User: The target is a HIT domain-containing protein from an Acetobacteraceae bacterium.

Target sequence: MVTPYDPNNIFAKIIKGAIPAKIIARNEYAIAFYNIQPQAKFHALVIPTGPYRNFSDFNVNASPKEHHAFWNLTQEVASLLEEHYLEETKDKNLAGFRLITNKGPASGQEVEHFHVHILGGEKLASLNTKA

Starting nanobody, numbered sequentially: QVQLQESGGGLVQAGGSLRLSCAASGRTDGIYWMGWFRKAPGKEREFVAAIRLRGGSTYYADSVKGRFAFSRDNAKNTVYLQMNSLKPEDTAVYYCVATSRGIFSINTESDYDYWGQGTQVTVSS

Modelled complex:
């Protein structure tokens, strides 16, 4: 069952400026900001400005310009994280990052607006932790 | 350890232009970003624009996008904000800001380590 995109979700409100977010960077089709409840020393979200519910929706329905802008912004944020933590720690092994995107309840998706988490700044936990 | 000196403020009629300058001095080798905030009477300070000194990426508040533009002196310790099509609501004290943080929020004033003294911009109707 496919749920239609809800234009009143919290990420849509951030895009419209109706609620504040701590912005890292943005371009014409994407916005990056800090997660309000971080799960790592660095925890950012990258979202497209267009109304896509999840990775599948974005992958199938976003234009080439939207794809390019979204992944370029994701790369820009990841590069900022790498540069900073390499310089701060002098240890390339602590400058890595993990990208996560969730689709559907089994994966833990809570907001039905496509987003990629960027996590880093420390040794991250195992890829998957048994509940 | 870093001093920021603004200049270029003043009085201008609506529709006019001004160019703000910000010169950084002191220990500038670790400065990654420079930018501008402004404080209008009766309002909180708000983000105006930021530039990443490595690579030159620029970011603007929606209220100024398309009207304000960054440029830099080739000496690279001075940034300029060209302010065109000025409106009365642009009237404010404009503060140059800078940070040595590699990780920060461009629109969060507490993330900027260095602040200039401010320069008044007044746009008459």
């Amino acid at each position: 069952m496919v749920t239609p995109y809800d234009p009143n979700n919290i990420f849509a409100k951030i895009i419209k400026g109706a609620i504040p977010a701590k912005i890292i960077a943005r371009n014409e089709y994407a916005i990056a900001f800090y997660n309000i409840q971080p799960q790592a020393k660095f925890h950012a979200l990258v979202i497209p400005t267009g109304p896509y519910r999840n990775f599948s929706d974005f992958n199938v329905n976003a234009s080439p310009k939207e794809h390019h802008a979204f992944w370029n912004l994701t790369q820009e944020v990841a590069s900022l994280l790498e540069e900073h933590y390499l310089e701060e720690t002098k240890d390339k092994n602590l400058a890595g990052f993990r990208l996560i995107t969730n689709k559907g309840p089994a994966s833990g998706q809570e907001v039905e607006h496509f987003h990629v988490h960027i996590l880093g700044g420390e040794k991250l936990a195992s890829l998957n932790t048994k509940a | 350890q870093v001093q920021l000196q603004e200049s270029g403020g003043g009085l201008v009629q609506a529709g006019g232009s001004l160019r703000l300058s910000c010169a950084a001095s002191g220990r500038t080798d670790g400065i990654y970003w420079m930018g501008w905030f402004r404080k209008a009477p009766g309002k909180e300070r708000e983000f105006v624009a930021a530039i990443r000194l490595r690579g030159g990426s620029t970011y603007y508040a929606d209220s100024v996008k398309g009207r304000f533009a960054f440029s830099r002196d080739n000496a690279k310790n001075t940034v300029y904000l060209q302010m065109n099509s000025l409106k009365p609501e642009d009237t404010a004290v404009y503060y140059c800001v800078a940070t040595s943080r590699g990780i920060f929020s461009i629109n969060t004033e507490s993330d900027y380590d260095y602040w200039g003294q401010g320069t008044q911009v007044t746009v008459s109707s």

Model: All structures and binding outcomes here are computed predictions, not measurements.

User: What does Y32K in the nanobody's CDR1 do?

Model: It is predicted to bind more tightly and becomes the current lead. Tyr32 hydrogen-bonds to the target's Glu87, whereas Lys32 forms a salt bridge, probably a better match for that negative charge. The binder's Tyr59 also gains contact with the target's Arg26.

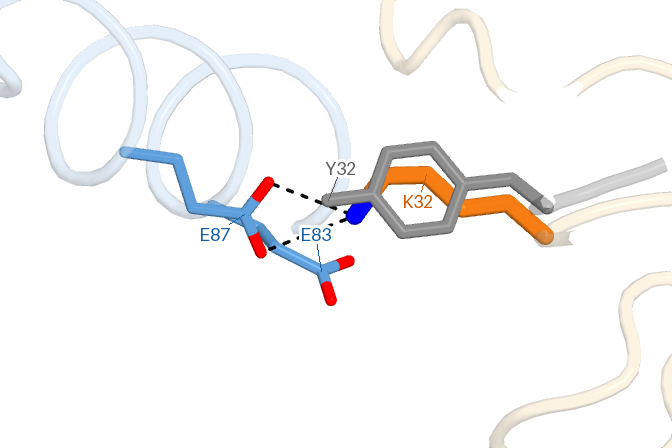
Y32K near target Glu83 and Glu87, with the old side chain gray, the new one orange and target residues blue. These views use one predicted model apiece and draw its polar contacts as dashes; only those that persist from model to model count as bonds in the text.

User: And R52N, in CDR2?

Model: Predicted binding is much weaker. Arg52 lies against the target's Leu80 and salt-bridges to Glu83. Short, neutral asparagine only grazes Leu80 and loses the bridge, suggesting that reach and charge matter here.

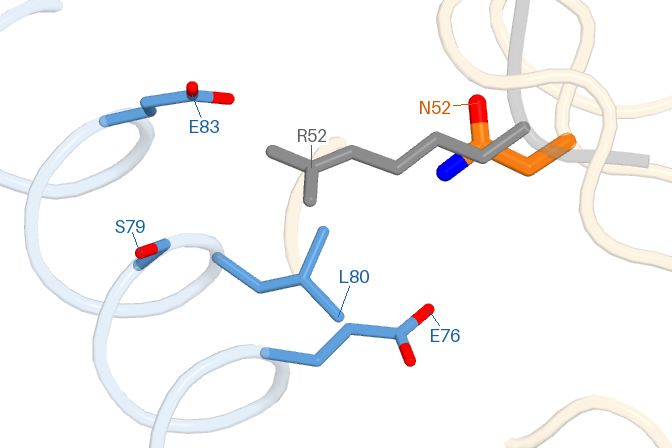
R52N with target Glu76, Ser79, Leu80 and Glu83.

User: What about R52K/F104K/I106Y?

Model: This variant is predicted to bind far more weakly, with no reliable placement on the target. Besides replacing Arg52, it alters CDR3, where Phe104 and Ile106 make backbone hydrogen bonds to the target's Tyr34 and Ile23, respectively. No single mutation can be blamed.

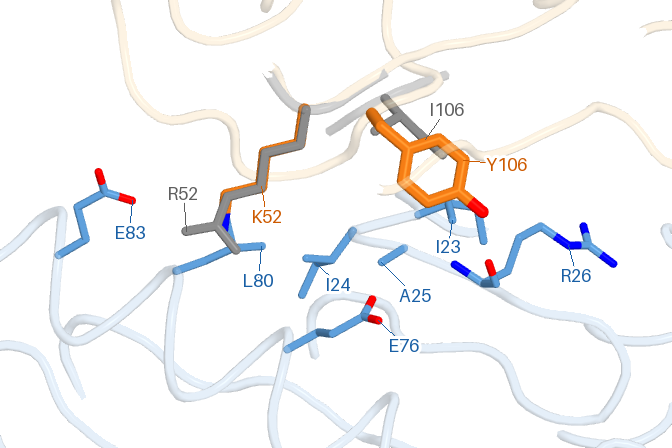
I106Y and R52K laid onto the lead's pose, near target Ile23, Ile24, Leu80 and Glu83.

User: How does T58Q/F104Y/S105R fare?

Model: It is expected to bind much more weakly, and its position is uncertain. In the lead, Thr58 has no lasting target contact, while Ser105 touches the target's Lys22 and hydrogen-bonds to the Ile23 backbone. Arginine could crowd that spot, though its effect is not isolated here.

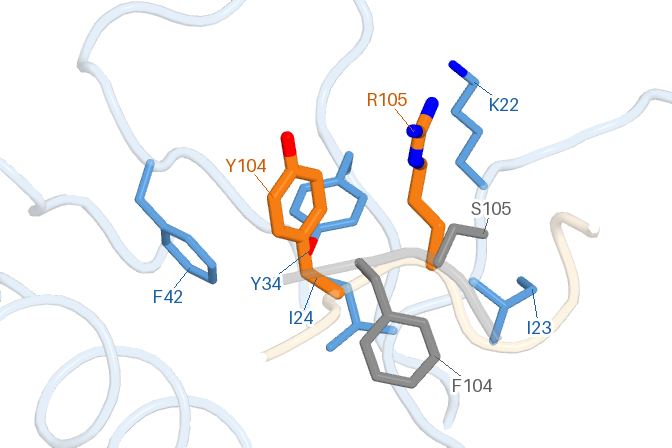
F104Y and S105R laid onto the lead's pose, near target Lys22, Ile23 and Tyr34.

User: What happens with N107R in CDR3?

Model: Modelled binding becomes far weaker, without a dependable pose. Asn107 rests against the target's Ile23 and hydrogen-bonds to the backbone of Ala21 and Ile23. A long arginine probably cannot reproduce that compact amide's fit.

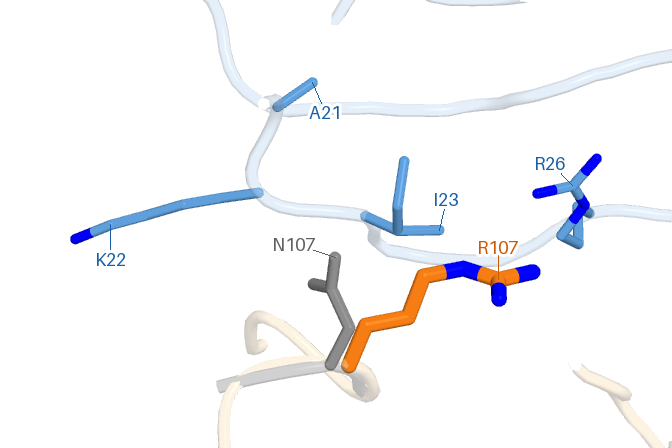
N107R laid onto the lead's pose, near target Ala21, Lys22 and Ile23.

User: And S105Y?

Model: The prediction is much weaker binding, with no settled arrangement. Tyrosine keeps a hydroxyl but carries it beyond a large ring, probably too far out to replace serine's bond to the target's Ile23 backbone.

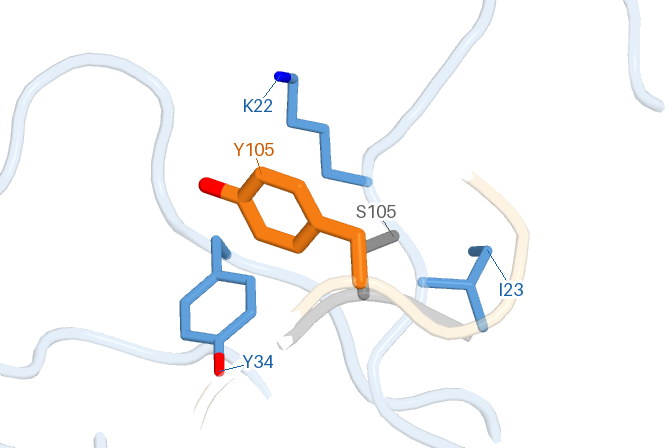
S105Y with target Lys22, Ile23 and Tyr34.

User: What about S105F?

Model: It too is predicted to bind far more weakly and cannot be placed with confidence. Phenylalanine adds bulk and has no hydroxyl, so both aromatic results suggest a tight, polar site beside the target's Lys22.

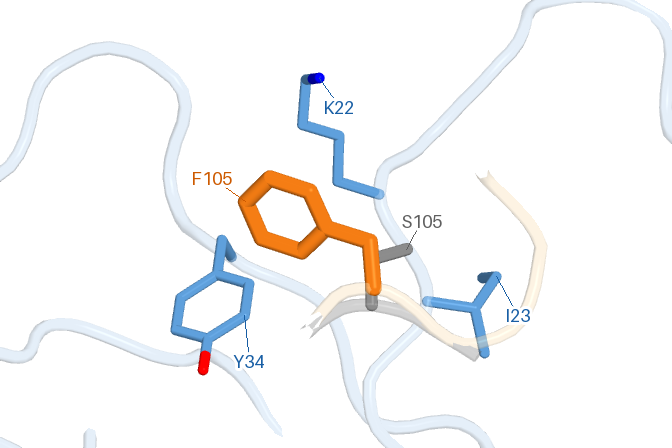
S105F with target Lys22, Ile23 and Tyr34.

User: What does Y59P/I103L/F104I do?

Model: Predicted binding is tighter, making this the current lead. In CDR3, Ile103 touches the target's Tyr34, Phe42 and His84; Leu103 trades Tyr34 for Leu80 and Tyr85, perhaps fitting this largely hydrophobic patch better. Ile104 keeps the backbone bond to Tyr34.

In CDR2, Pro59 retains the target's Arg26 but loses tyrosine's Ala25 contact and Glu76 hydrogen bond. The binder's Ser57 now bonds to Glu76 and the Arg26 backbone. The credit cannot be divided among the mutations.

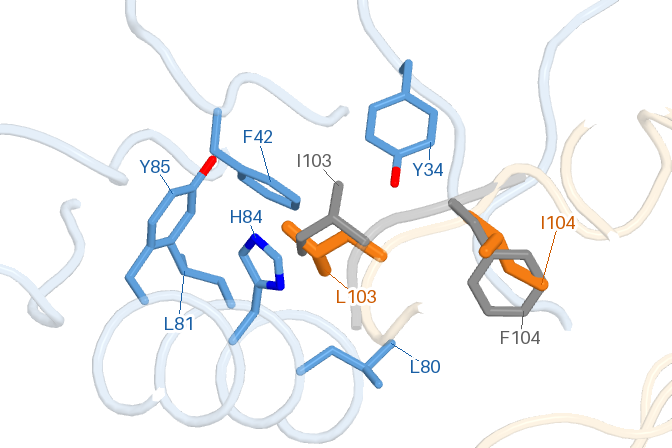
I103L and F104I with target Tyr34, Phe42, Leu80, His84 and Tyr85.

User: How about N107W/T108Y?

Model: This pair is expected to bind much more weakly, and no trustworthy pose emerges. Rings replace Asn107, with its bonds to the target backbone, and Thr108, which only brushes the target's Lys22. Losing asparagine may be enough, but the effects are not separated.

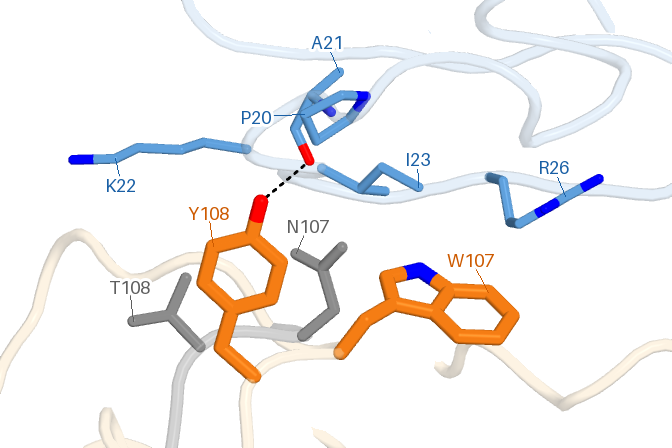
N107W and T108Y with target Ala21, Lys22 and Ile23.

User: And P59E?

Model: Binding is predicted to be far weaker. Glu59 exchanges proline's contact with the target's Arg26 for a bond to its backbone and a contact with Ala25. It also sits close to the target's Glu76, so repulsion is a likely cause. The binder's Ser57 loses its hydrogen bonds too.

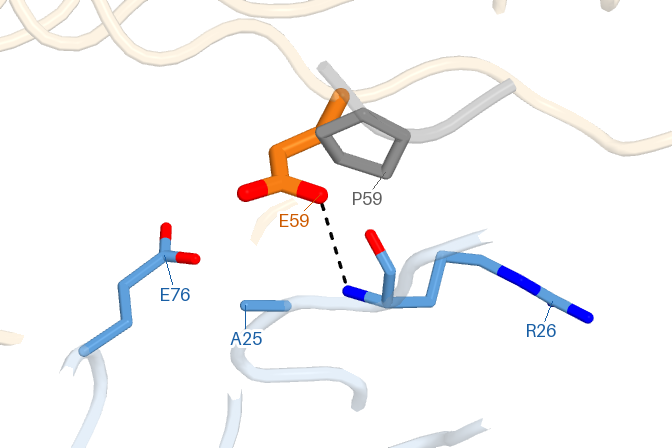
P59E with target Ala25, Arg26 and Glu76.

User: What comes of G55S/P59Y?

Model: The variant is predicted to bind more tightly and becomes the current lead. Restored Tyr59 lies against the target's Ala25 and Arg26 and hydrogen-bonds to Glu76, while the binder's Ile106 gains contact with Ile24. Ser57 loses its bonds here as well, so they appear dispensable. Neither glycine nor serine at CDR2 position 55 holds a steady contact, which makes tyrosine the plausible, but unproven, contributor.

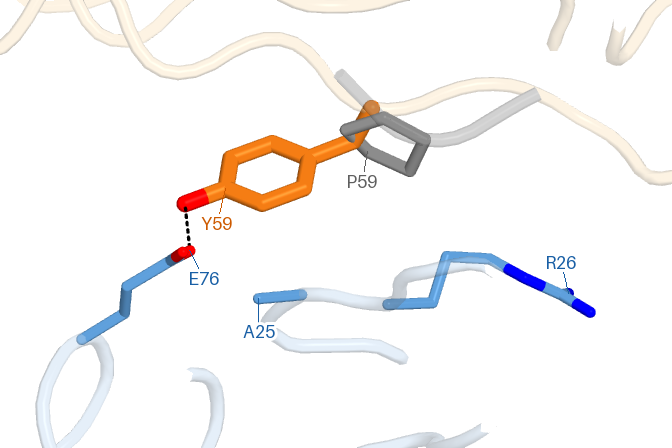
P59Y with target Ala25, Arg26 and Glu76.

User: What about I106S?

Model: It is predicted to bind more weakly. Ser106 keeps the backbone pairing with the target's Ile23 and adds bonds to the Ile24 backbone, but gives up isoleucine's hydrophobic contact with both. The binder's Asn107 also loses its hydrogen bonds. New links from the binder's Arg52 and Ser55 to Glu76 apparently do not compensate.

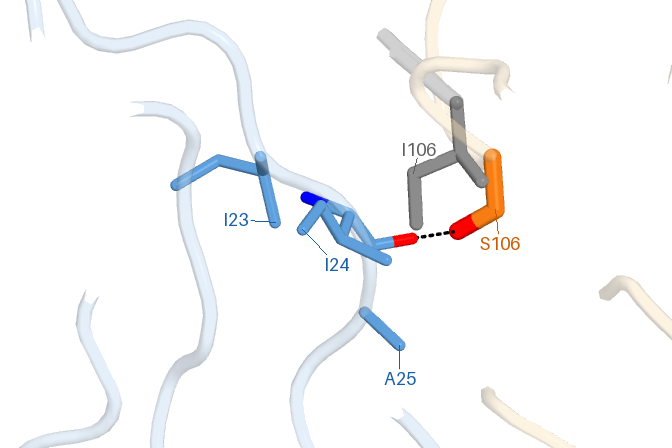
I106S with target Ile23, Ile24 and Ala25.

User: And G102R/I106S?

Model: Much weaker binding is predicted. CDR3's Gly102 only skims the target's Leu80 and His84, whereas Arg102 lies along that helix and salt-bridges to Glu83 and Glu87. However, the binder's Lys32 loses its Glu87 bridge, and Ser106 again sheds its hydrophobic contacts. Since I106S alone costs less, arginine seems to add harm, perhaps by competing with Lys32.

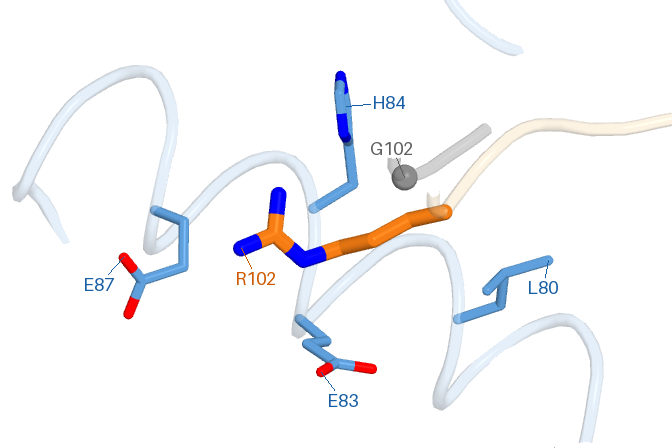
G102R with target Leu80, Glu83, His84 and Glu87.

User: What does S105R do alone?

Model: It is expected to bind far more weakly. Arg105 loses serine's contacts with the target's Lys22 and Ile23 and just grazes Tyr34. The nanobody shifts, and its Leu103 leaves Phe42 and Leu80. As with the aromatics, the side chain is probably too large.

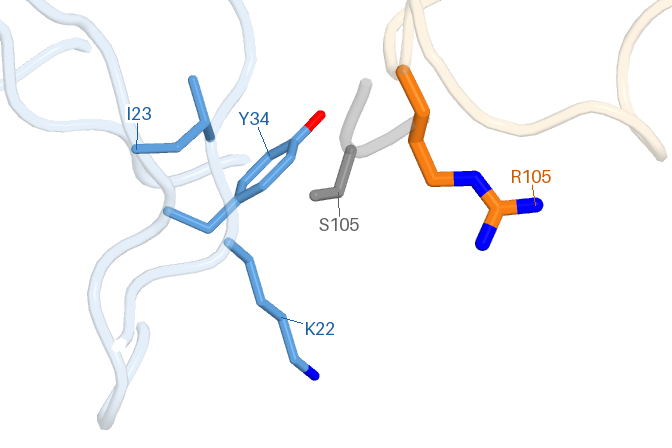
S105R with target Lys22, Ile23 and Tyr34.

User: How does K32Y/N107G fare?

Model: Predicted binding is much weaker. Tyr32 scarcely reaches the target's Glu87, so the salt bridge is gone, and Gly107 keeps none of asparagine's contacts with Ala21 and Ile23. Both losses plausibly contribute.

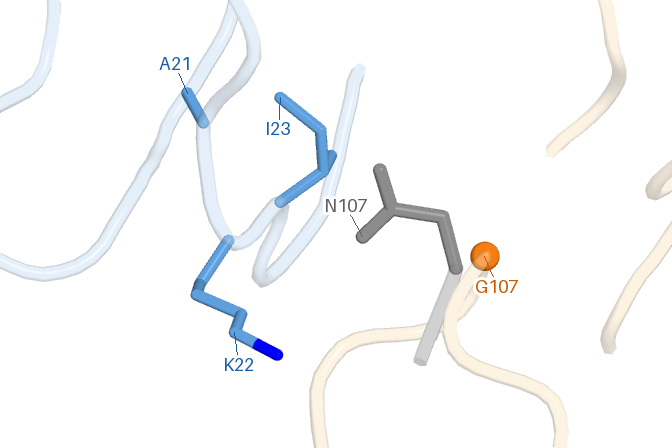
N107G with target Ala21, Lys22 and Ile23.

User: And R52H/L103E?

Model: This variant is modelled as binding far more weakly. His52 still touches the target's Leu80 but loses the Glu83 bridge. Glu103 stays against Phe42, His84 and Tyr85 and hydrogen-bonds to Tyr85, yet loses Leu80 and brings charge into a largely hydrophobic patch. Either change could be costly.

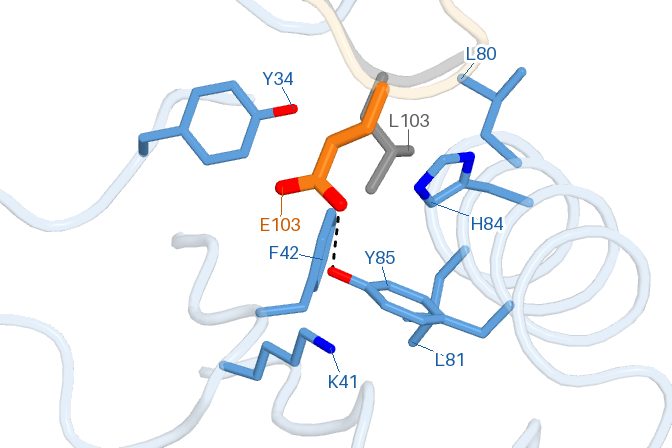
L103E with target Phe42, Leu80, His84 and Tyr85.

User: What about L103G/S105R/I106V?

Model: The prediction is far weaker binding, with no reliable docking position. Glycine removes the side chain that meets the target's Phe42 and Leu80, and valine shortens the one against Ile23 and Ile24. S105R is already very unfavorable alone, so this says little about the other two.

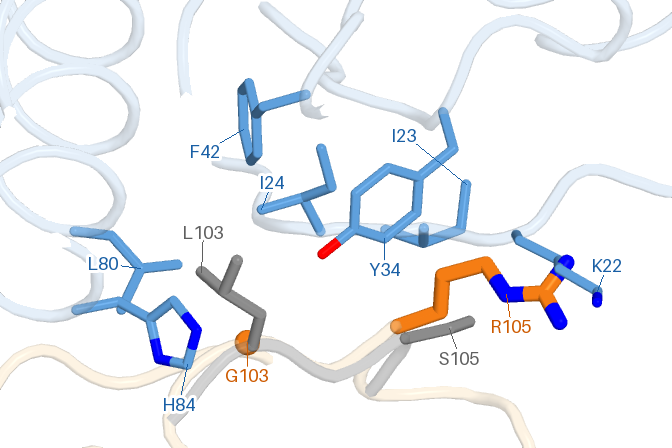
L103G and S105R laid onto the lead's pose, near target Lys22, Ile23, Phe42 and Leu80.

User: And Y59R?

Model: It is predicted to bind much more weakly. Arg59 keeps the target's Ala25 and forms a salt bridge with Glu76, but loses Arg26. The binder's Arg54 loses its Glu83 bridge, while Lys32 and Arg52 gain bridges to Glu88 and Glu87. The contacts do not clearly explain so large a drop.

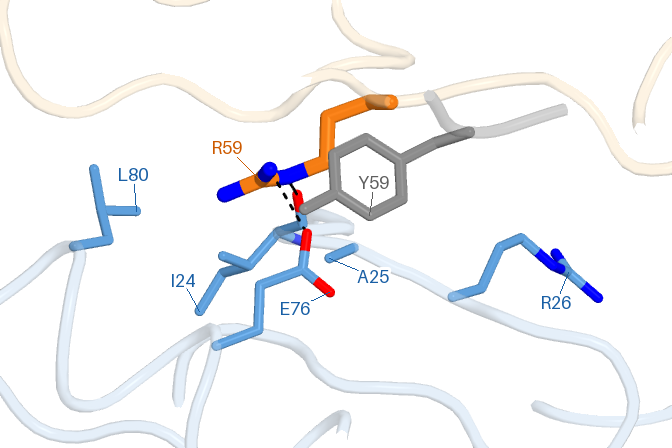
Y59R with target Ala25, Arg26 and Glu76.

User: Which design is best overall?

Model: The one carrying Y32K/G55S/I103L/F104I, with Tyr59 restored. It is predicted to bind far more tightly than the starting nanobody, through a confidently modelled interface.

Final sequence: QVQLQESGGGLVQAGGSLRLSCAASGRTDGIKWMGWFRKAPGKEREFVAAIRLRSGSTYYADSVKGRFAFSRDNAKNTVYLQMNSLKPEDTAVYYCVATSRGLISINTESDYDYWGQGTQVTVSS

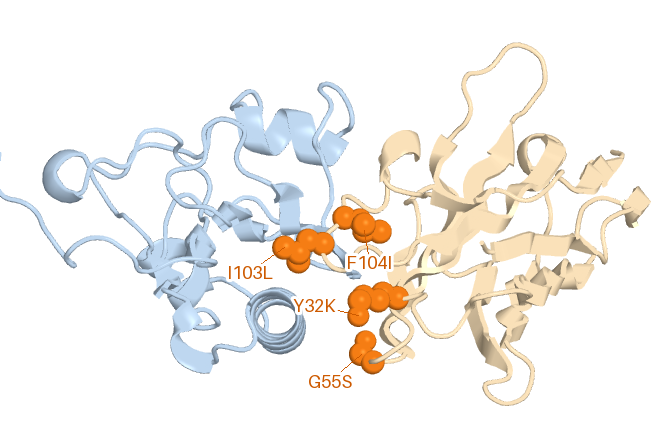
The final complex, with the target pale blue, the binder pale orange and side chains that differ from the start as orange spheres.

User: What does this target want from a binder?

Model: The predictions favor positive side chains facing its acidic helix: Lys32 at Glu87, and Arg52 and Arg54 at Glu83. Nearby, the binder's Trp33 and Arg52 cover Leu80. Neutral Tyr59 suits the target's Ala25, Arg26 and Glu76, and framework Asp62 pairs with Arg26, although positions 33, 54 and 62 are untested.

In CDR3, they favor hydrophobic Leu103 against the target's Phe42, Leu80, His84 and Tyr85. Position 104 bonds to Tyr34 through its backbone, with either isoleucine or phenylalanine. Small, polar Ser105 and Asn107 bond to the target backbone around Ile23, and hydrophobic Ile106 lies against Ile23 and Ile24.

They disfavor bulk at 105, replacing Arg52 or Asn107, serine at 106 and either charge at 59. Extra salt bridges, as from Arg59 or Arg102, do not guarantee tighter predicted binding when existing contacts are lost.